Recognition of a FliG-like Switch Protein by a Three-Helix Minibinder

The target is the lateral flagellar C-ring switch protein (FliG-like) from Escherichia coli; the chain used here may be only one domain of it. Proteins of the FliG family form part of the rotor that lets the flagellar motor turn and switch direction. The structures and outcomes below are all computed, not measured: each effect comes from comparing how favorably a structure prediction model rates the interface before and after a change. Whether any of these designs binds in reality is unknown.

The target chain is: MRERDEEVLEQLQDEMYDFFILSRQNEEVRRRLLDEVPMEDWAVALKGTEALLRRSIYAVMPKRQVQQLEAITARLGPVPVSRIEQIRREIMGIGP

The site is built mainly from helices, with two loops at its edge. Its middle is nonpolar, with Leu9, Leu12, Met16, Phe19, Phe20, Leu53 and Met92 among the exposed side chains. Around these lie acidic residues, notably Asp5, Glu15 and Glu50, and one prominent basic residue, Arg88. The loop at Gly48, Thr49 and Glu50 also offers backbone groups for hydrogen bonding.

The binder is a minibinder of 70 residues folded into three helices. Helices 1 and 3 face the target, while helix 2 lies mostly away from it. Each step below is compared with the best design so far, and its substitutions are kept only if the prediction improves.

The starting binder is: SAAEDARGLLRIMFAAERILRGLRGGESEEYVLEILRELFRRVSNPRFRAFIRRVTELVEEFYRLRRASQ

This is the structural model for those sequences.
């Protein structure tokens, strides 16, 4: 039998995933995420991330873009944590 | 606006990774709750803020149950 705290953790993971899918249904937000962030920046930003985050990003991409992103990711060597954090900060500042 | 929502979504997505890693890695409740407080201050969309509050409730329940099991 699973511990009760582990059940809450799984519920939290499920609710986060559902939130990301529902939020991505807004077409203008989706377009901003895909059109303004280079695929190389996505590859760096997603380095070392949980499967939850990667699946939520992949879900908004056409299949050919997912294939391109996976190819870039496969060629990406080790990336310093400071570089990953910098790219994430830059992506979060896209727009107004 | 869509620009604010895009930034809010990304902030939530990257914060969610930090939160899950913290919970699995045994970080203190205070550490995880501070991530959520910072996130709440930076996000304006009411639906996103409601989601952040829901996550906060689940984090608090997680730690309550963990303490009860020790």

Step 1. What happens to binding with L20F + F48A + F51Y is that it is predicted to go down, by a large margin. In the starting binder, Leu20 on helix 1 packs against target Leu12, Gln13 and Met16, and Phe20 keeps these while also reaching Leu9 and Tyr17. On helix 3, Ala48 still touches target Phe19, as Phe48 did. Tyr51 holds on to Glu15, Met16 and Phe19 and adds a hydrogen bond to the target backbone at Glu15 and Met16. The contact pattern therefore does not account for so large a loss. One possible factor is that the small alanine covers less of Phe19 than an aromatic ring, but the three changes came together and cannot be separated. The starting binder remains the best design so far.

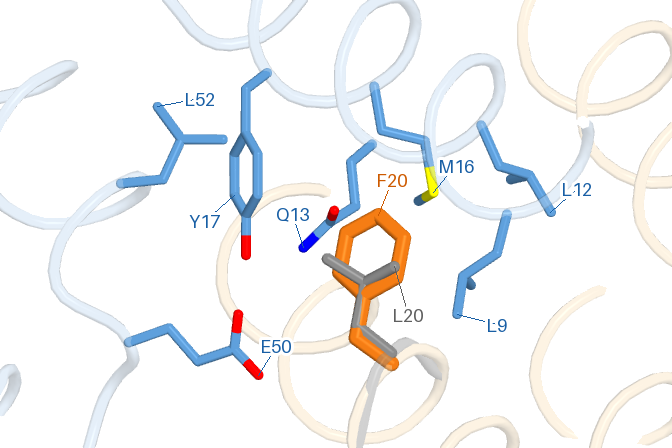
Close-up of L20F near target residues Leu9, Leu12, Gln13, Met16 and Tyr17, with the old side chain in gray, the new one in orange and the target's residues in blue. Dashes in these pictures mark polar contacts in a single prediction; some don't hold up in repeat predictions, and the text doesn't count them.

Step 2. If E17D is introduced into the binder, binding to the target is predicted to improve. Glu17, on helix 1, packs on target Thr49 and forms a salt bridge with Arg88. Asp17 is one carbon shorter; it keeps Thr49, gives up the salt bridge and instead makes a hydrogen bond to the backbone of Glu50. Nearby, binder Phe14 gains contact with Ala45 and Arg21 with Glu50. The likely reason is that the shorter acid suits the loop better, so that the new hydrogen bond outweighs the lost ion pair. E17D is carried forward.

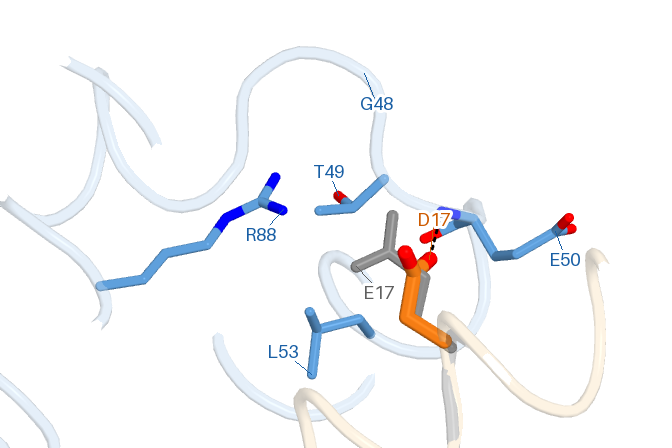
Close-up of E17D beside target residues Thr49, Glu50 and Arg88.

Step 3. It is the L10I + L20A + F48I variant whose binding to the target is assessed here, and that binding is predicted to be much weaker than that of the best design so far. Leu10, on helix 1, packs on target Leu33, Trp42 and Ile91; Ile10 loses Ile91. Leu20 rests on Gln13 and Met16, and Ala20 is too short to keep Met16. Ile48 still meets Phe19. Elsewhere, binder Ile12 loses Phe20 and Met13 loses Ile57, against a few small gains. The shared theme appears to be a loss of nonpolar contact, although no single substitution can be blamed. None is kept.

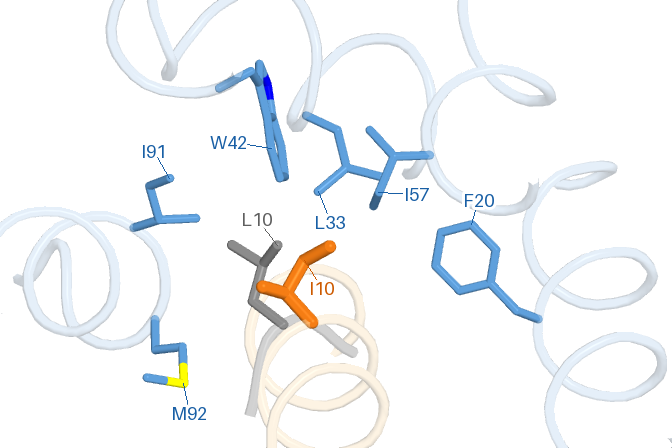
Close-up of L10I facing target residues Leu33, Trp42 and Ile91.

Step 4. R21I + F48Y + R54Y may render the binder, relative to the best design so far, less potent at binding the target, according to the prediction. Ile21 on helix 1 still touches target Glu50, as Arg21 did, and Tyr48 on helix 3 still packs on Phe19. The clearest change is at position 54, also on helix 3: Arg54 forms a salt bridge with Glu15, whereas Tyr54 packs on Glu15 and hydrogen-bonds to it and to Gln11. A neutral tyrosine cannot replace the attraction between opposite charges, which may explain part of the loss. The set is dropped, with the individual shares unresolved.

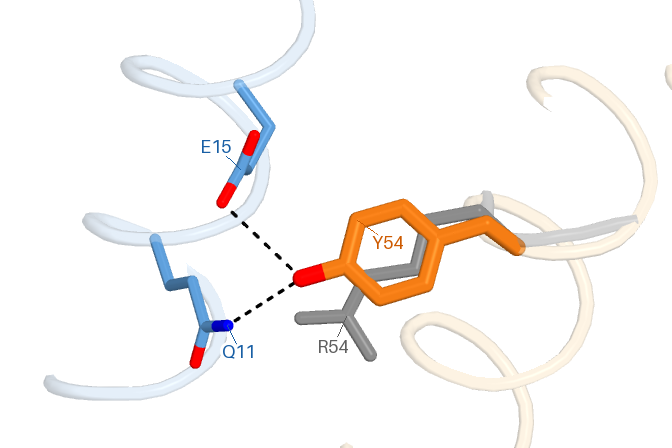
Close-up of R54Y next to target residues Gln11 and Glu15.

Step 5. What happens to binding with F40K is that it is predicted to stay put. Position 40 sits on helix 2, and neither Phe40 nor Lys40 makes a lasting contact with the target. Replacing a large aromatic ring with a charged chain is a drastic change in chemistry, yet it hardly registers, presumably because the residue lies outside the interface. With no gain to justify it, F40K is not carried forward.

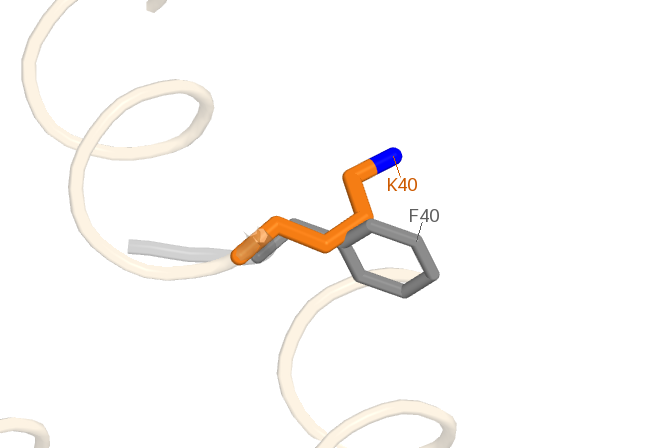
Close-up of F40K on helix 2, where no target residue is close enough to be drawn.

Step 6. If F51M is introduced into the binder, binding to the target is predicted to weaken. Phe51, in the middle of helix 3, packs on target Glu15, Met16 and Phe19 together. Met51 is also nonpolar but keeps only Phe19. Some neighbors compensate, with binder Arg54 packing on Glu15 and Val55 on Met16, while Leu20 lets go of Met16 and Arg21 of Glu50. Since this is a single substitution, the loss belongs to position 51. The inference is that the broad aromatic ring covers this patch better than a narrow, flexible chain. Phe51 stays.

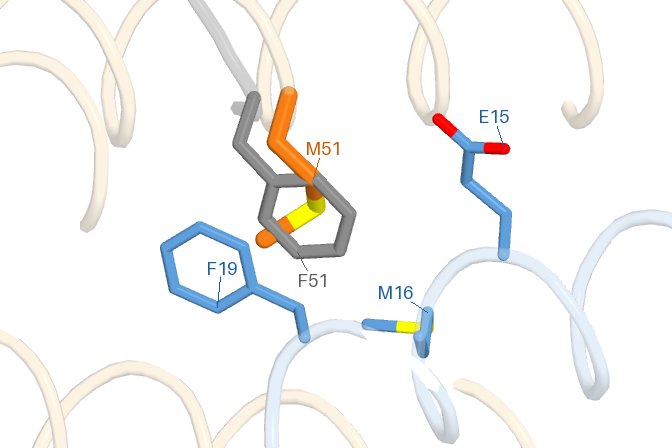
Close-up of F51M against target residues Glu15, Met16 and Phe19.

Step 7. It is the R7I + L20E + L23W variant whose binding to the target is assessed here, and that binding is predicted to be far weaker than that of the best design so far. All three positions are on helix 1. Ile7 keeps target Met92 but loses Gly93. Trp23 keeps Leu9 and adds Leu12. Glu20 gains a hydrogen bond to Gln13, but it loses Met16 and brings its negative charge close to that of Glu50. Repulsion between these like charges is a plausible cause of the drop, though the other two changes may share in it. The best design is unchanged.

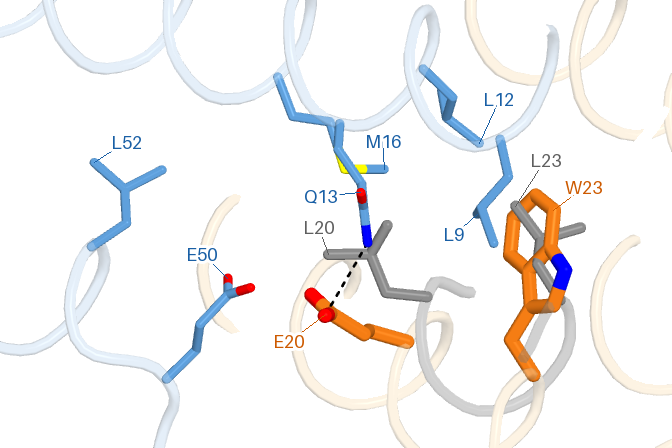
Close-up of L20E and L23W around target residues Leu9, Leu12, Gln13 and Glu50.

Step 8. F14V may render the binder, relative to the best design so far, less potent at binding the target, as the model sees it. Phe14, on helix 1, spans target Ala45, Leu53, Arg88 and Met92. Val14 keeps Arg88 and picks up Ile91, but the other three contacts vanish. Binder Arg7 gains a salt bridge with Glu36, while Leu10 loses Leu33 and Met13 loses Leu53. Valine is much smaller than phenylalanine and probably leaves part of this nonpolar pocket unfilled. Here the substitution stands alone, so the loss can be traced to it. Phe14 is retained.

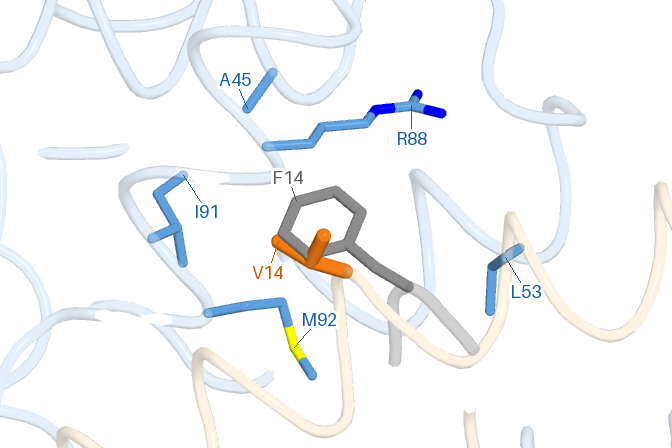
Close-up of F14V among target residues Ala45, Leu53, Arg88, Ile91 and Met92.

Step 9. What happens to binding with L58I + E61L + L65R is that it is predicted to stay about where it was. These positions run along the later part of helix 3. Ile58 keeps target Leu12 but loses Val8; Leu61 packs on Val8, as Glu61 did; and Arg65 exchanges Arg4 and Asp5 for Val8. Binder Phe62 gains Val8 as well. Contact with Val8 thus passes from one side chain to others, which may be why the total barely moves. Opposing effects could also be hidden within the set. It is not carried forward.

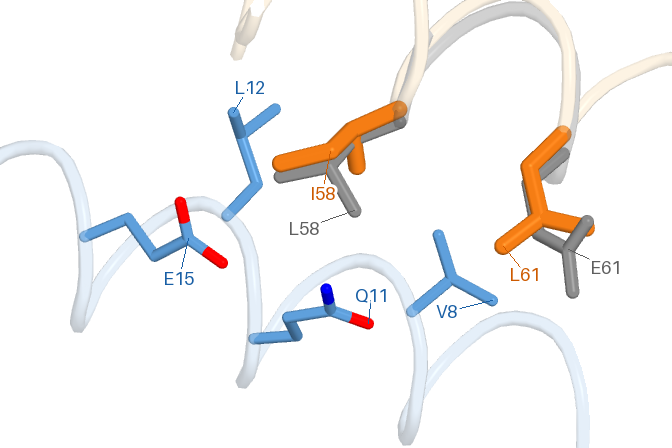
Close-up of L58I and E61L near target residues Val8 and Leu12.

Step 10. If L9V + F48H + F51K is introduced into the binder, binding to the target is predicted to weaken greatly. On helix 1, Val9 still packs on target Ser23, and on helix 3, His48 still packs on Phe19. Lys51 gains a salt bridge with Glu15 and a hydrogen bond to its backbone, while keeping Phe19 and losing Met16. On paper that is a fair exchange, yet the prediction falls sharply. A charged chain is a poor match for a nonpolar patch, and this may cost more than the new polar contacts return. The three effects remain entangled, and none of the changes is kept.

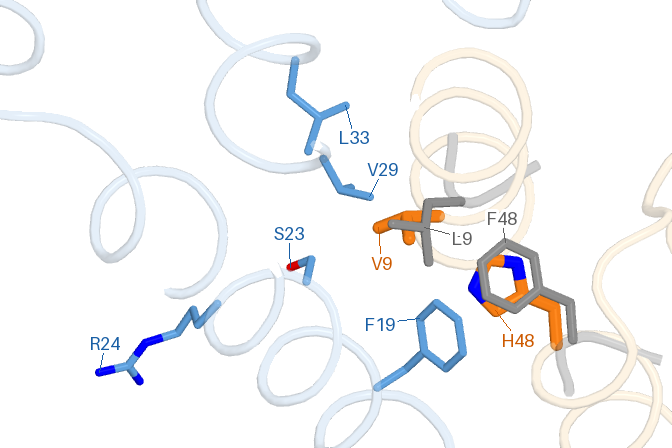
Close-up of L9V and F48H near target residues Phe19 and Ser23.

Step 11. It is the I12R variant whose binding to the target is assessed here, and that binding is predicted to be weaker than that of the best design so far. Ile12, on helix 1, packs on two target aromatics, Phe19 and Phe20. Arg12 keeps only Phe20. Binder Leu9 shifts from Ser23 to Leu22 and Gln25, and Met13 also gains Leu22, but these contacts do not rescue the design. The likely reason is that arginine places a positive charge against a nonpolar surface and finds no acidic partner there. Ile12 stays.

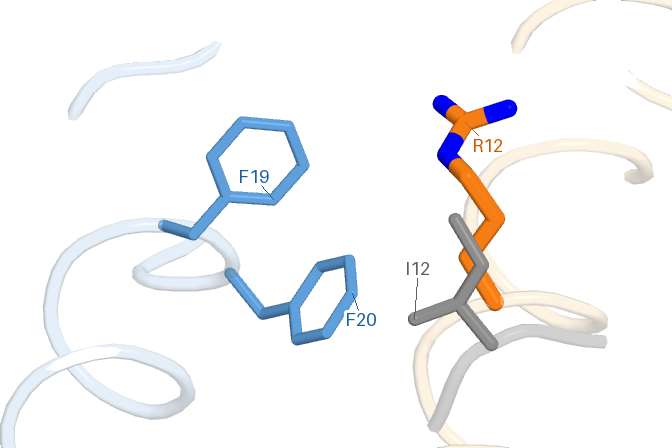
Close-up of I12R over target residues Phe19 and Phe20.

Step 12. F51H may render the binder, relative to the best design so far, much less potent at binding the target, by the model's estimate. His51 retains target Glu15 and Phe19 and forms a hydrogen bond to the backbone of Glu15, but it loses the packing on Met16 that Phe51 provides. Further off, binder Arg7 loses Gly93 and Ile12 loses Phe20. Histidine has a ring too, but a smaller and more polar one, which probably suits this greasy patch less well. The change is isolated, so the large loss follows from position 51 itself. Phe51 is kept again.

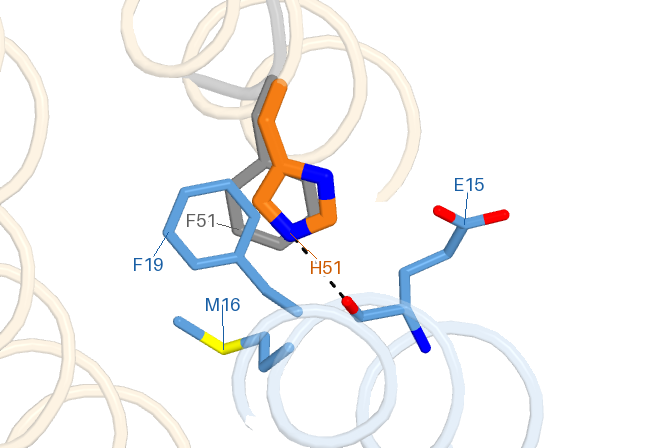
Close-up of F51H with target residues Glu15, Met16 and Phe19.

Step 13. What happens to binding with A16S + R21Q + R41A is that it is predicted to go up. On helix 1, Ala16 packs on target Met16 and Phe20, and Ser16 keeps only Met16. Arg21 merely packs on Glu50; Gln21 does the same and adds a hydrogen bond to the backbone of Gly48. Arg41, on helix 2, has no steady contact with the target, and neither does Ala41. The new hydrogen bond is the most visible gain and may account for the improvement, but no variant tests it alone. All three substitutions are carried forward alongside E17D.

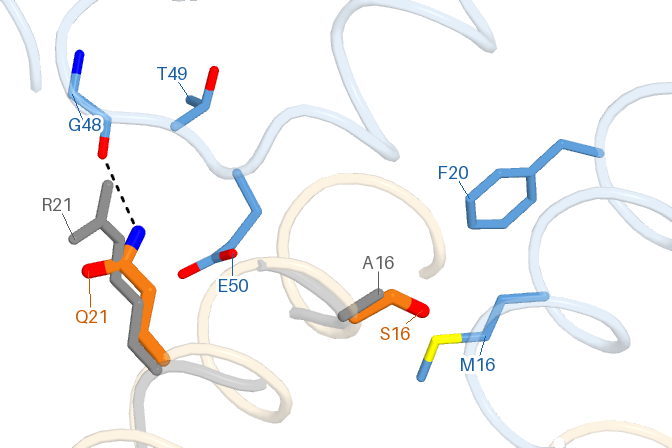
Close-up of R21Q and A16S by target residues Met16, Phe20, Gly48 and Glu50.

Step 14. If F62Y is introduced into the binder, binding to the target is predicted to stay about the same. Phe62, on helix 3, packs on target Asp5 and Leu9, and Tyr62 does likewise. Binder Leu9 gains Phe19 and Ser16 gains Phe20, without visible benefit. The two side chains share the same aromatic ring, and the added hydroxyl finds no hydrogen bond on the target, which fits the flat result. Phe62 remains.

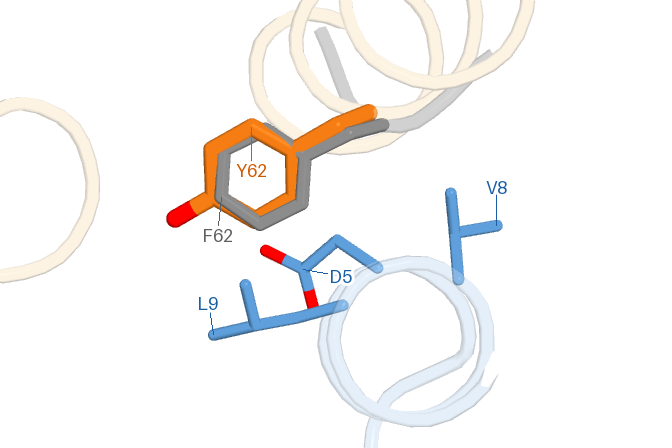
Close-up of F62Y alongside target residues Asp5 and Leu9.

Step 15. It is the R66A variant whose binding to the target is assessed here, and that binding is predicted to be on par with that of the best design so far. Arg66, near the end of helix 3, forms a salt bridge with target Asp5. Ala66 cannot, though it still packs on the same residue. The ion pair therefore seems to add little in this model, an inference that rests on a clean single change. The substitution offers no gain, so Arg66 is kept.

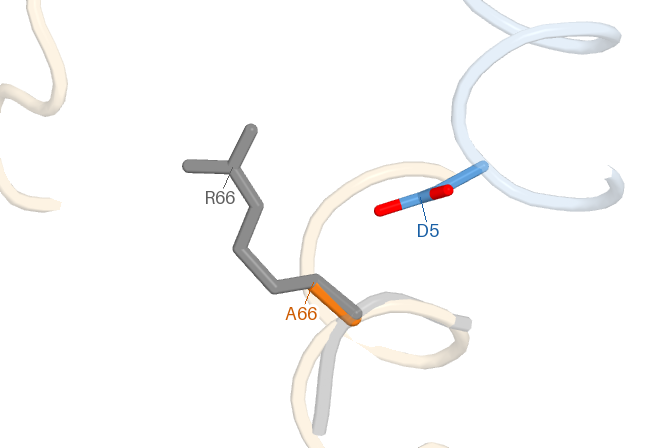
Close-up of R66A beside target residue Asp5.

Step 16. D17S + L23F + L58K may render the binder, relative to the best design so far, far less potent at binding the target, the prediction suggests. Ser17 keeps target Thr49 but loses the hydrogen bond to the backbone of Glu50, along with packing on Glu50 and Leu53. Phe23 keeps Leu9 and adds Leu12. On helix 3, Lys58 trades nonpolar contact with Val8 and Leu12 for a salt bridge with Glu15. Binder Phe14 also loses Leu53, and Gln21 loses Glu50. The damage probably involves the weakened hold on the Glu50 loop, but the set does not show how much each change contributes. All three are rejected.

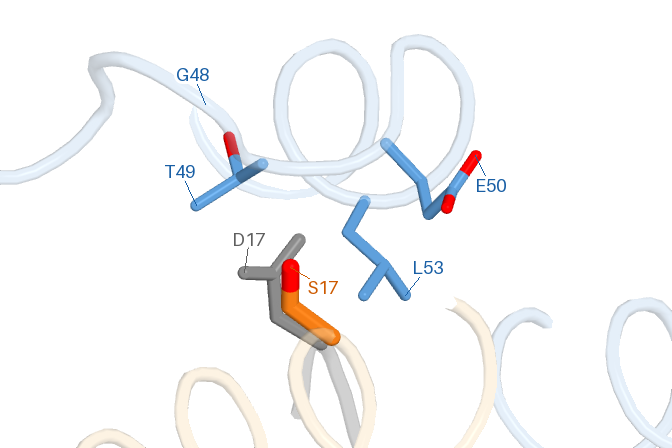
Close-up of D17S at target residues Thr49, Glu50 and Leu53.

Step 17. What happens to binding with R11S + L20V + R66P is that it is predicted to go down steeply. On helix 1, Arg11 packs on target Met92, and the short Ser11 only grazes it. Val20 keeps every contact of Leu20: Gln13, Met16 and Glu50. Pro66 loses the salt bridge with Asp5 and all steady contact, and binder Phe62 loses Leu9. Losing Arg66 alone was predicted to be harmless in R66A, so the missing ion pair is an unlikely culprit. Proline fits poorly within a helix, which may matter more, but this is not isolated. The best design stands.

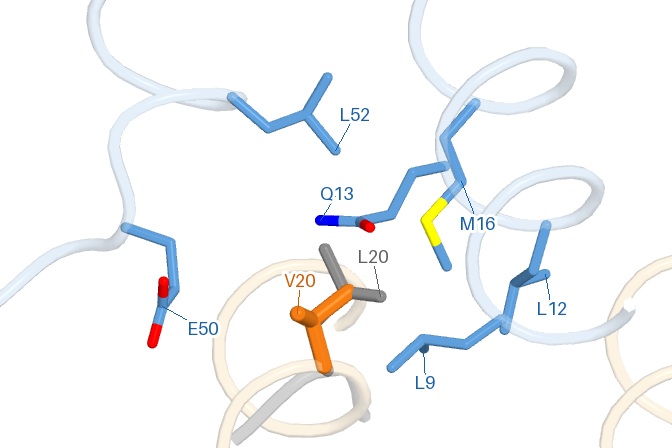
Close-up of L20V near target residues Gln13, Met16 and Glu50.

Step 18. If D5A + F14L + S16L is introduced into the binder, binding to the target is predicted to weaken by a large margin. All three positions are on helix 1. Asp5 makes only marginal contact with target Val29, and Ala5 does the same. Leu16 keeps Met16 and gains Phe20. Leu14 holds Arg88 and Met92 but loses Ala45 and Leu53, both of which Phe14 reaches. Binder Arg24 also loses its hydrogen bond to Gln13. As with valine at position 14, the smaller side chain probably fills the pocket less completely, although here it did not act alone. The set is dropped.

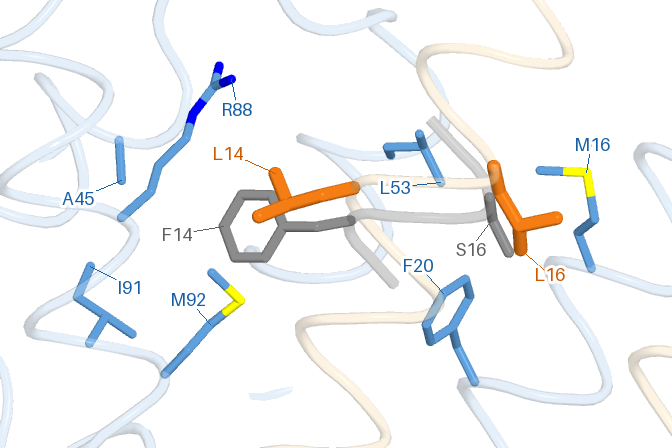
Close-up of F14L and S16L around target residues Met16, Phe20, Ala45, Leu53, Arg88 and Met92.

The best design overall is therefore the one carrying E17D + A16S + R21Q + R41A, and its binding is predicted to be far stronger than that of the starting binder. Asp17 hydrogen-bonds to the backbone of target Glu50 and Gln21 to that of Gly48, while Arg24 forms a salt bridge with Glu50. Together they hold the loop at the edge of the nonpolar core.

The final binder is: SAAEDARGLLRIMFASDRILQGLRGGESEEYVLEILRELFARVSNPRFRAFIRRVTELVEEFYRLRRASQ

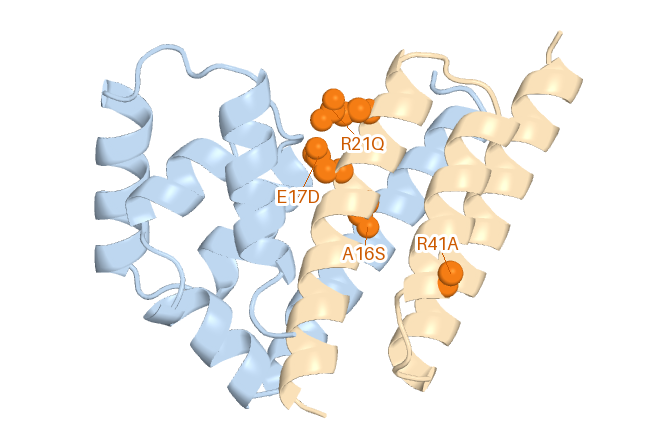
The whole final complex, with the target in pale blue, the binder in pale orange and the side chains that differ from the start shown as orange spheres.

What this target wants from a binder, as far as the predictions show, is a nonpolar core with well-placed polar contacts at its rim. Position 51 calls for phenylalanine: methionine and histidine each weaken the predicted binding on their own, and tyrosine and lysine appear only in sets that lose. Position 14 also favors phenylalanine, with valine worse alone and leucine part of a losing set. Position 12 should stay nonpolar, since arginine is predicted to do harm there. Leucine at 20 and phenylalanine at 48 look worth keeping, but every alternative was tried in company, so the evidence is weaker.

At the Gly48 to Glu50 loop, the predictions favor a short acid at position 17, where aspartate outdoes glutamate. Glutamine at 21 belongs to a set that helps, though its own share is unproven. Arginine at 54 suits Glu15, with the same caution.

Other places are more forgiving. Position 40 makes no steady contact, tyrosine is tolerated at 62, and alanine at 66 costs nothing noticeable despite a lost salt bridge. What the predictions advise against is shrinking the aromatic side chains at the core, setting charge against its nonpolar patches, and placing negative charge near Glu50 without a compensating contact such as the one Asp17 makes. A new hydrogen bond or salt bridge is no guarantee of a gain if it costs nonpolar packing.